# A nanobody against a DUF7674 domain-containing protein

The target was a DUF7674 domain-containing protein from Streptosporangiaceae, and the chain used may represent just one domain of it.

Target sequence: MTYEDVVDRFVQEVPEFTSVWREHVADNGEVLPHVLFWHVTTFVLDAHERGDQKLVERCLDFLERALQSADVRVRELVGTSFVYSVGPWDSAVRDFIGTWPPLLREQAAHDGWQATEPRNKMR

Starting nanobody: EVQLVESGGGLVQPGGSLTLSCAASGFTVERYHMAWYRQAPGKKRELVAFIFIGMFPEYMDSVKGRFTISRDNAKNSVYLQMNSLRAEDTAVYYCAAIDPRTPDASWGQGTLVTVSS

Here is the predicted structure of the unmutated complex.
């Protein structure tokens, strides 16, 4: 998985994203991977809010594999435009991030995610 | 309330330079994706430059190497340095602030850049 093929691979594995990808290309005339992966963030959060667990799992499984890429640009794309954009420090997403595959969850922890409320707030 | 105020537009000759500024209030630019868009007469609004909460700017191919987006957290402002300006860069330029979790943007009023000999 390379920076040059990661978007195409995501659309292939998550065909539900095709309309977002198509609109992005129509609006910009080219693929801008970091902008598009910000749209992946909102796409995943929306799927989670409406309870589409299978879609969320397919997206997260792809992103987990992308974090294993030998291409540092792919790992940075996922880390900044997806994981950081979710807002790991925010309690509103704490339980959702708790369900993530291990590499994504580890990245979120680096960016401020805590599995439980801090002790001084748990009263 | 969220407010974005663009400034620095004007008339400039081809090959010239211009710096656009976007002053923000009601939020901190550090916590948002920030972008510059432009709209030429009779054309669709298009992305010019995007700067993520991290440090990764992204540019349309048409402006790469000529334009630089930057953020100054102390002044709560975003800038667009435009060099080697061309007639096709003539447009109204808009600053945008984007909460990473939503598809919606907050927009400024725009500043006009005219590139003419």
């Amino acid at each position: 998985m390379t920076y040059e093929d990661v978007v195409d691979r995501f659309v292939q594995e998550v065909p539900e994203f095709t309309s977002v990808w198509r609109e992005h290309v129509a609006d910009n005339g080219e693929v801008l991977p970091h902008v598009l992966f910000w749209h992946v963030t909102t796409f995943v959060l929306d799927a989670h809010e409406r309870g589409d667990q299978k879609l969320v799992e397919r997206c997260l499984d792809f992103l987990e594999r992308a974090l294993q890429s030998a291409d540092v640009r792919v790992r940075e794309l996922v880390g900044t435009s997806f994981v950081y954009s979710v807002g790991p420090w925010d309690s509103a997403v704490r339980d959702f991030i708790g369900t993530w595959p291990p590499l994504l969850r580890e990245q979120a922890a680096h960016d401020g995610w805590q599995a439980t409320e801090p002790r001084n707030k748990m009263r | 309330e969220v407010q974005l105020v663009e400034s620095g537009g004007g008339l400039v000759q081809p090959g010239g330079s211009l710096t656009l500024s976007c002053a923000a209030s009601g939020f901190t630019v550090e916590r948002y994706h920030m972008a510059w868009y432009r709209q030429a007469p009779g054309k669709k609004r298009e992305l010019v430059a995007f700067i993520f909460i991290g440090m990764f700017p992204e540019y349309m191919d048409s402006v790469k190497g000529r334009f630089t987006i930057s953020r100054d957290n102390a002044k709560n402002s975003v800038y667009l340095q435009m060099n080697s300006l061309r007639a096709e860069d003539t447009a109204v330029y808009y600053c945008a602030a984007i909460d990473p979790r939503t598809p919606d943007a907050s927009w400024g009023q725009g500043t006009l850049v005219t590139v003419s000999s």

The site was mostly helical. It combined hydrophobic side chains, including Leu32, Val35, Trp38, Tyr84 and Trp89, with small polar ones such as Thr80 and Ser85 and the acidic Glu30, Glu76 and Asp90.

All structures and binding outcomes described here were computed predictions, and none was measured. Residues are numbered sequentially along each chain, without an antibody numbering scheme. Each mutant was made from the incumbent, the best design up to that point, and compared with it.

## Across the three CDRs

The first mutant had tyrosine in place of Ile53 in CDR2. The starting nanobody could not be placed reliably on the target, so none of its residues had assignable contacts. The predicted call was reduced binding. The mutant's placement was also uncertain, leaving no structural explanation.

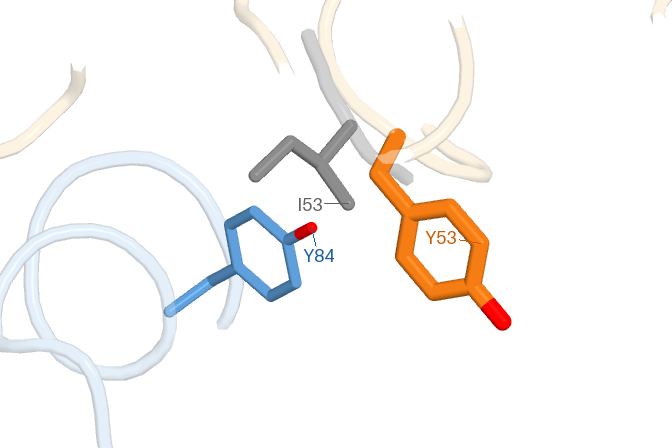
Tyrosine in place of Ile53 near target Tyr84, with the old binder laid onto the new pose (old side chain gray, new one orange, target residues blue). These views use one predicted model apiece and draw its polar contacts as dashes; the description keeps to bonds found in a majority of the models.

Leucine in place of Phe56 in CDR2 came with aspartate in place of Thr102 in CDR3. The pair weakened predicted affinity for the target. With no dependable pose, I could not separate the loss of a ring from the gain of a charge.

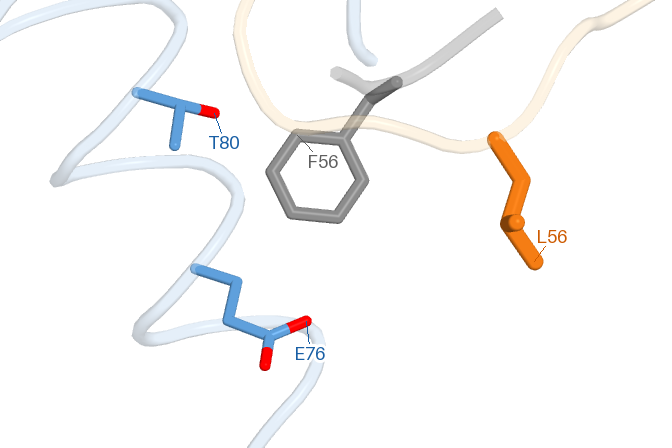
Leucine in place of Phe56, with target Glu76 and Thr80.

Next came phenylalanine in place of His33 in CDR1 and tryptophan in place of Glu58 in CDR2. Binding-wise, this mutant was predicted to be impaired. The added hydrophobic surface did not settle the nanobody into a defined position.

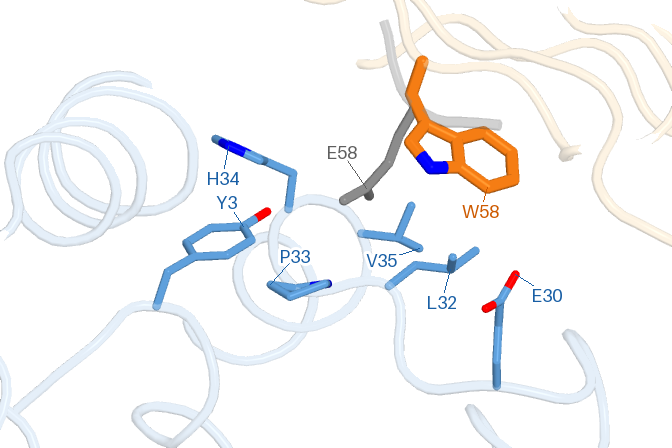
Tryptophan in place of Glu58, with target Tyr3, Glu30, Leu32, Pro33, His34 and Val35.

Threonine in place of Phe56 was paired with leucine in place of Pro103 in CDR3. The computed result was reduced binding. The complex stayed too uncertain to blame either mutation.

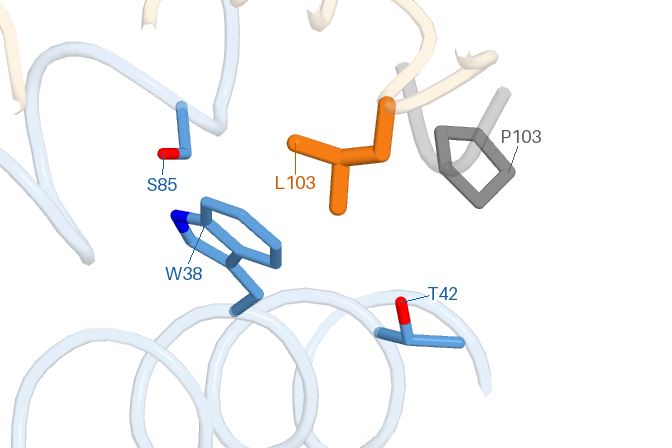
Leucine in place of Pro103, with target Trp38, Thr42 and Ser85 and the old binder laid onto the new pose.

Another mutant carried phenylalanine in place of both Tyr59 in CDR2 and Arg101 in CDR3, removing a hydroxyl and a positive charge. Modelled affinity weakened, again without trustworthy contacts to interpret.

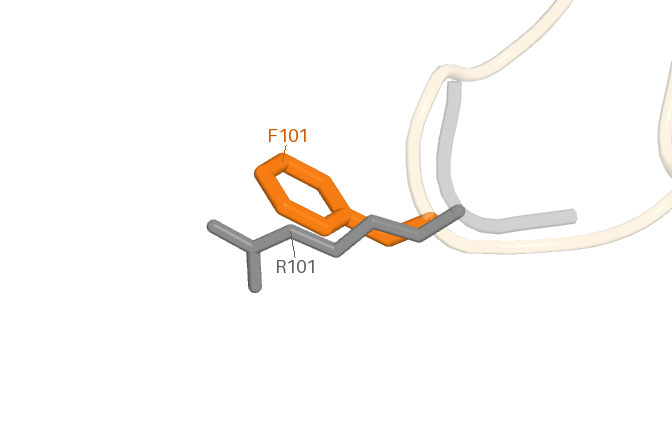
Phenylalanine in place of Arg101, with the old binder laid onto the new pose and no target residue near enough to draw.

Lysine in place of Phe50 exchanged a CDR2 ring for a flexible, charged chain. Predicted binding was impaired. That suggested a preference for a hydrophobic residue here, although there was no reliable geometry to support the idea.

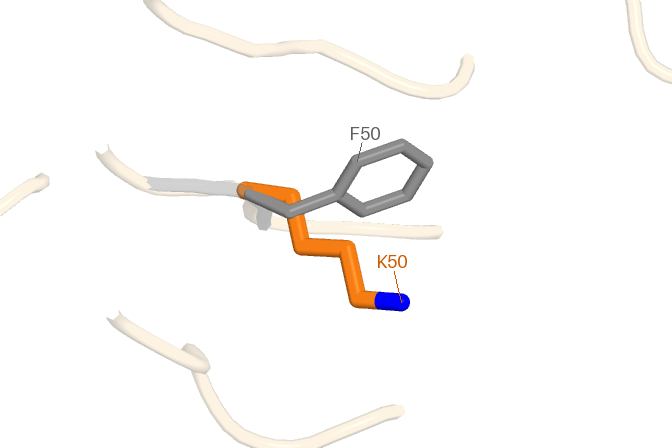
Lysine in place of Phe50, with the old binder laid onto the new pose and no target residue close enough to show.

Arginine in place of Ile53 came with methionine in place of Tyr59, both in CDR2. The prediction was reduced binding. The docking remained unresolved, and the starting design was still the incumbent.

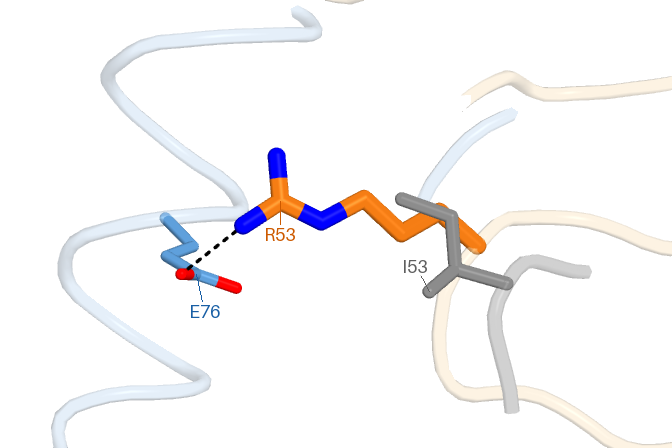
Arginine in place of Ile53, with target Glu76 and the old binder laid onto the new pose.

Valine in place of Glu58 was combined with glycine in place of Pro103. Predicted affinity for the target improved greatly, and this mutant became the incumbent. It adopted a well-defined pose, with Val58 against target Leu32 and Val35, and Gly103 just grazing target Trp38 and Thr42. A small hydrocarbon side chain probably suited that aliphatic patch better than a carboxylate, which is costly to bury. Glycine may also have freed CDR3 from the proline's backbone constraint, so neither mutation could take sole credit.

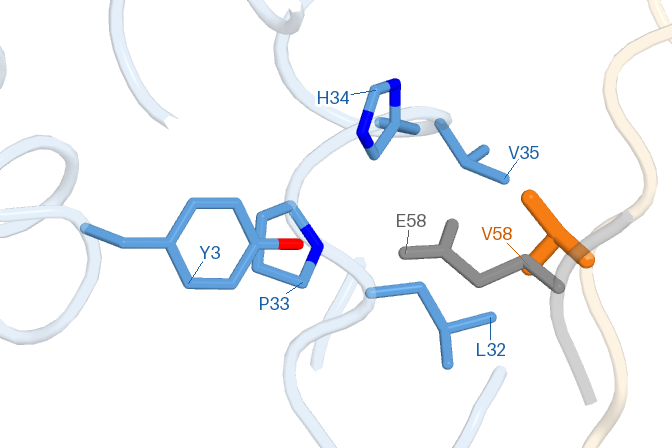
Valine in place of Glu58, with target Tyr3, Leu32, Pro33, His34 and Val35.

## CDR2 and the surface around target Thr80 and Tyr84

Asparagine in place of Gly54 came with glycine in place of Met55. Gly54 had only brushed target Tyr84, and Met55 had no consistent partner. The predicted call was greatly enhanced binding, and both mutations were carried forward. Asn54 hydrogen-bonded to target Thr80 and lay against both it and Tyr84, while Gly55 made no steady contact. Nearby, binder Phe50, Phe52 and Phe56 gained packing against target Val35, Thr80 and Glu76, respectively. The amide plausibly anchored the loop while the relocated glycine let it turn, but the two were not tested apart.

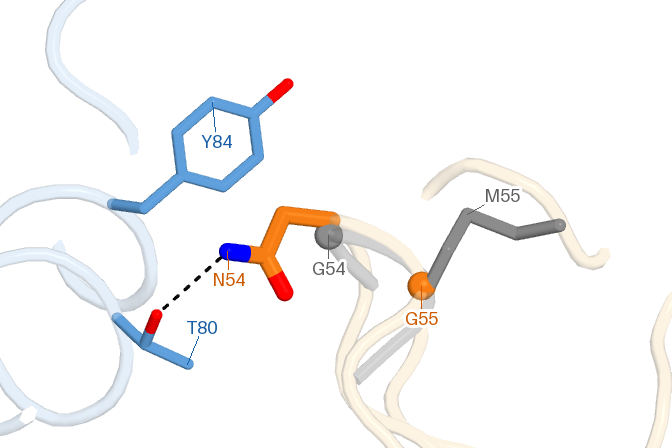
Asparagine in place of Gly54 and glycine in place of Met55, with target Thr80 and Tyr84.

The next mutant had leucine in place of Phe50 and phenylalanine in place of Ile53. Phe50 had rested on target Val35 and Trp38, and Ile53 on target Tyr84 and Trp89. Computed affinity weakened sharply, and the pose was no longer reliable. Both positions stayed hydrophobic, so I suspected shape: too little side chain at 50, too much at 53, or both.

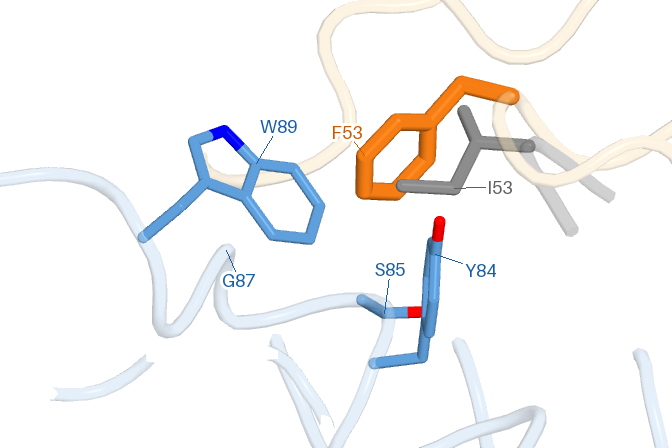
Phenylalanine in place of Ile53, with target Tyr84, Ser85, Gly87 and Trp89.

Threonine in place of Ile53 changed only the residue lying against target Tyr84 and Trp89. Binding-wise, the mutant was predicted to be severely impaired. Thr53 kept Tyr84 but lost Trp89. Farther away, binder Val58 lost target Leu32, and framework Met60 lost target Glu30 and Leu32. A hydroxyl may have been poorly accommodated against the aromatic surface, shifting how the whole nanobody sat.

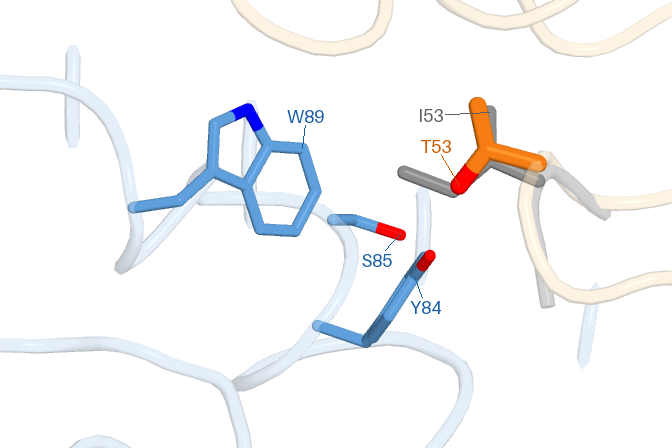
Threonine in place of Ile53, with target Tyr84, Ser85 and Trp89.

Valine in place of Phe56 removed a ring that had spanned target His34, Glu76 and Thr80. The prediction was greatly reduced binding, with no credible placement. A short, branched side chain probably could not bridge those residues as the ring had. The incumbent kept Phe56.

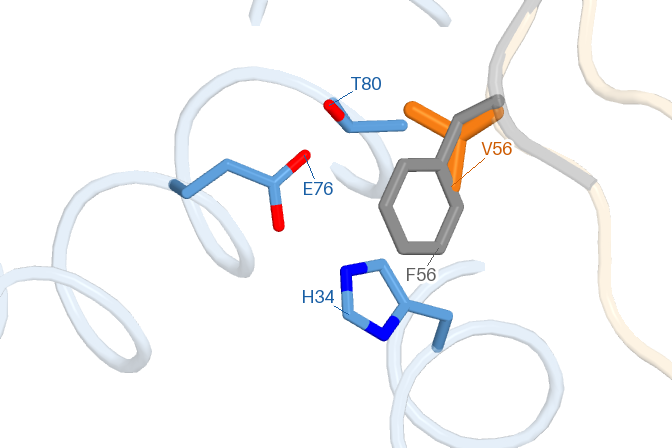
Valine in place of Phe56, laid onto the earlier design's pose, with target His34, Glu76 and Thr80.

## The loops around target Trp38 and Trp89

Histidine in place of Ile98 altered a CDR3 residue that had leaned on target Trp38. Predicted affinity improved, and the mutant became the incumbent. His98 retained that partner, while binder His33 gained packing against target Ser85, and binder Val58 against target His34. The flat imidazole may have fitted the indole better and let the neighbouring loops settle, though the contacts alone did not establish this.

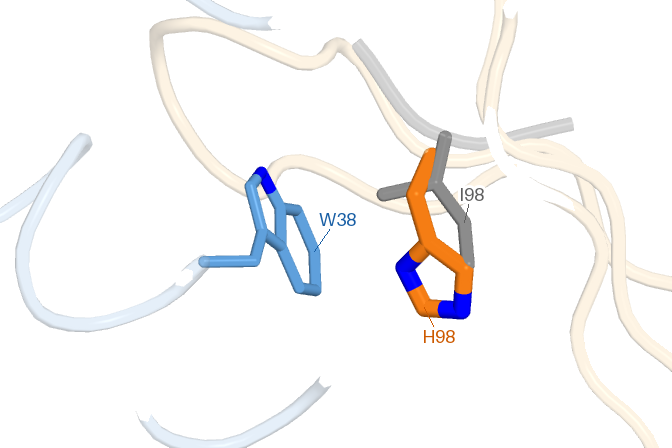
Histidine in place of Ile98, with target Trp38.

Tyrosine in place of Asn54 was paired with arginine in place of Phe56. Asn54 had hydrogen-bonded to target Thr80 and touched Tyr84, while Phe56 had covered target His34, Glu76 and Thr80. Modelled binding was badly impaired, and the pose became uncertain. Losing either the amide or the phenyl ring could have been responsible. Offering a positive charge near target Glu76 was evidently not enough to compensate.

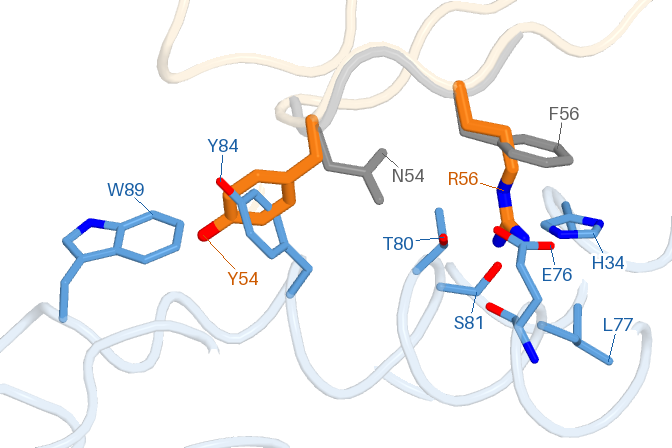
Arginine in place of Phe56 and tyrosine in place of Asn54, laid onto the earlier design's pose, with target His34, Glu76, Leu77, Thr80, Ser81, Tyr84 and Trp89.

Aspartate in place of Arg31 in CDR1 came with isoleucine in place of Phe56. Arg31 had lain against target Trp89, and Phe56 against target His34, Glu76 and Thr80. The predicted call was a large reduction in binding. Asp31 had no lasting contact, and Ile56 met target Tyr84 instead of the ring's former partners. Arginine can stack on an indole in a way aspartate cannot, but replacing Phe56 might have accounted for the loss by itself.

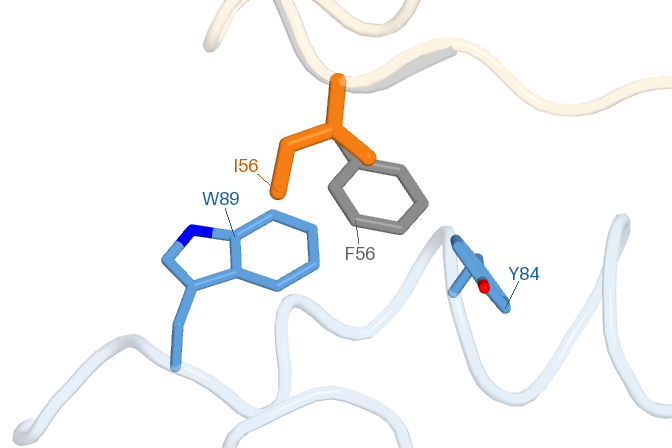
Isoleucine in place of Phe56, with target Tyr84 and Trp89 and the old binder laid onto the new pose.

Methionine in place of Val58 was combined with tyrosine in place of His98. Val58 had nestled among target Leu32, His34 and Val35, and His98 against target Trp38. Expected affinity fell steeply, and the nanobody lost its defined position. Both replacements were larger, so crowding at either site seemed plausible.

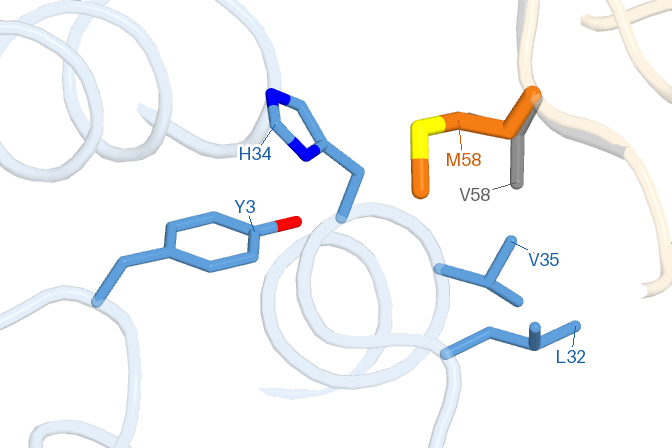
Methionine in place of Val58, laid onto the earlier design's pose, with target Tyr3, Leu32, His34 and Val35.

Glycine in place of Asp99 removed the side chain of a CDR3 residue that had only skimmed target Trp38. Binding-wise, the mutant was predicted to be strongly impaired. Gly99 made the same glancing contact, so the interface did not explain the result. Perhaps aspartate had helped hold the loop in shape.

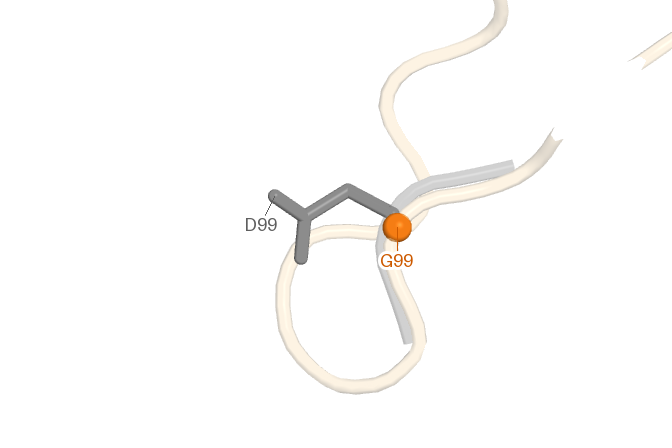
Glycine in place of Asp99, with no target residue near enough to draw.

Valine in place of Ile53 trimmed one carbon from the CDR2 side chain facing target Tyr84 and Trp89. The predicted call was essentially no change in binding, and the incumbent stayed. Like threonine, valine kept Tyr84 and lost Trp89. Since the two are similar in shape, threonine's penalty more likely came from polarity than from that missing contact, although they were tested in incumbents differing at position 98.

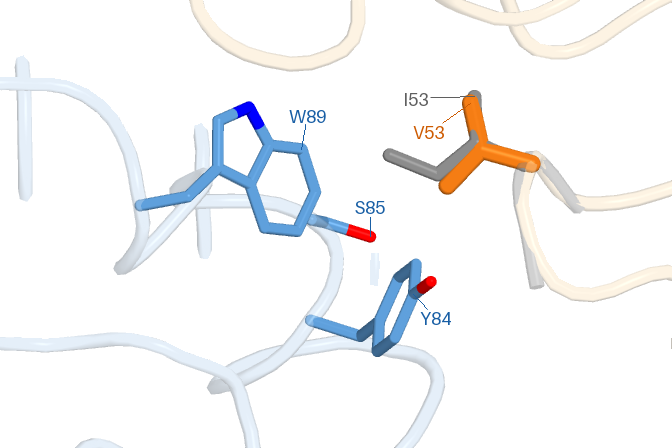
Valine in place of Ile53, with target Tyr84, Ser85 and Trp89.

## The whole interface

The best design carried Asn54, Gly55, Val58, His98 and Gly103. It ranked far above the start in predicted binding, and its interface was modelled with confidence.

Its sequence: EVQLVESGGGLVQPGGSLTLSCAASGFTVERYHMAWYRQAPGKKRELVAFIFINGFPVYMDSVKGRFTISRDNAKNSVYLQMNSLRAEDTAVYYCAAHDPRTGDASWGQGTLVTVSS

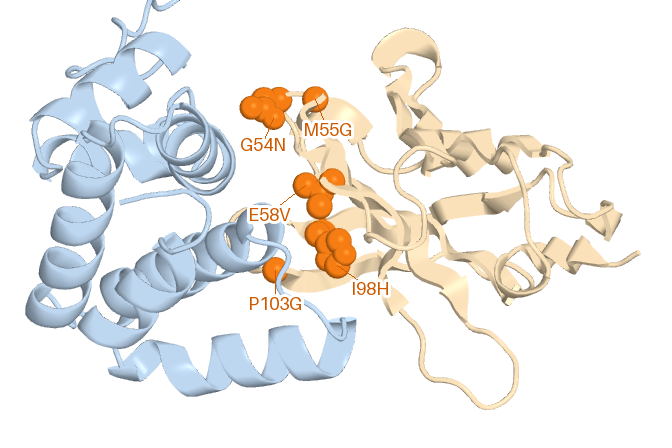
The whole final complex, with the target pale blue, the binder pale orange and side chains that differ from the start as orange spheres.

The predictions favored a largely hydrophobic CDR2 at the centre of the interface. Binder Phe50 covered target Val35 and Trp38, Phe52 met target His34, Trp38, Thr80 and Ser81, and Phe56 bridged target His34, Glu76 and Thr80. Around these rings, the preferred design had a compact hydrophobic residue at 58 and isoleucine or valine at 53. It also had asparagine at 54, followed by glycine, to hydrogen-bond with target Thr80.

In CDR3, the predictions favored histidine at 98 against target Trp38, with Asp99 retained. Binder Pro100 made a backbone hydrogen bond to that tryptophan, and Arg101 formed a salt bridge with target Asp90 while packing against target Leu45 and Val93. From CDR1, Arg31 rested on target Trp89 and His33 hydrogen-bonded to target Ser85. Framework Lys44, Met60 and Asp61 met the target stretch from Ala26 to Leu32, although Asp61 brought a like charge close to target Glu30. Apart from 98 and 99, none of these positions was tested alone.

The predictions disfavored threonine at 53, valine at 56 and glycine at 99, each a large loss by itself. Lysine at 50 and tyrosine at 53 also fared worse, and paired mutations argued more tentatively against extra bulk at 54, 58 or 98. Overall, they favored keeping the CDR2 phenylalanines and surrounding them with modestly sized side chains, nonpolar against the target's Tyr84 and Leu32 patches and polar where a hydrogen-bond or charge partner was within reach.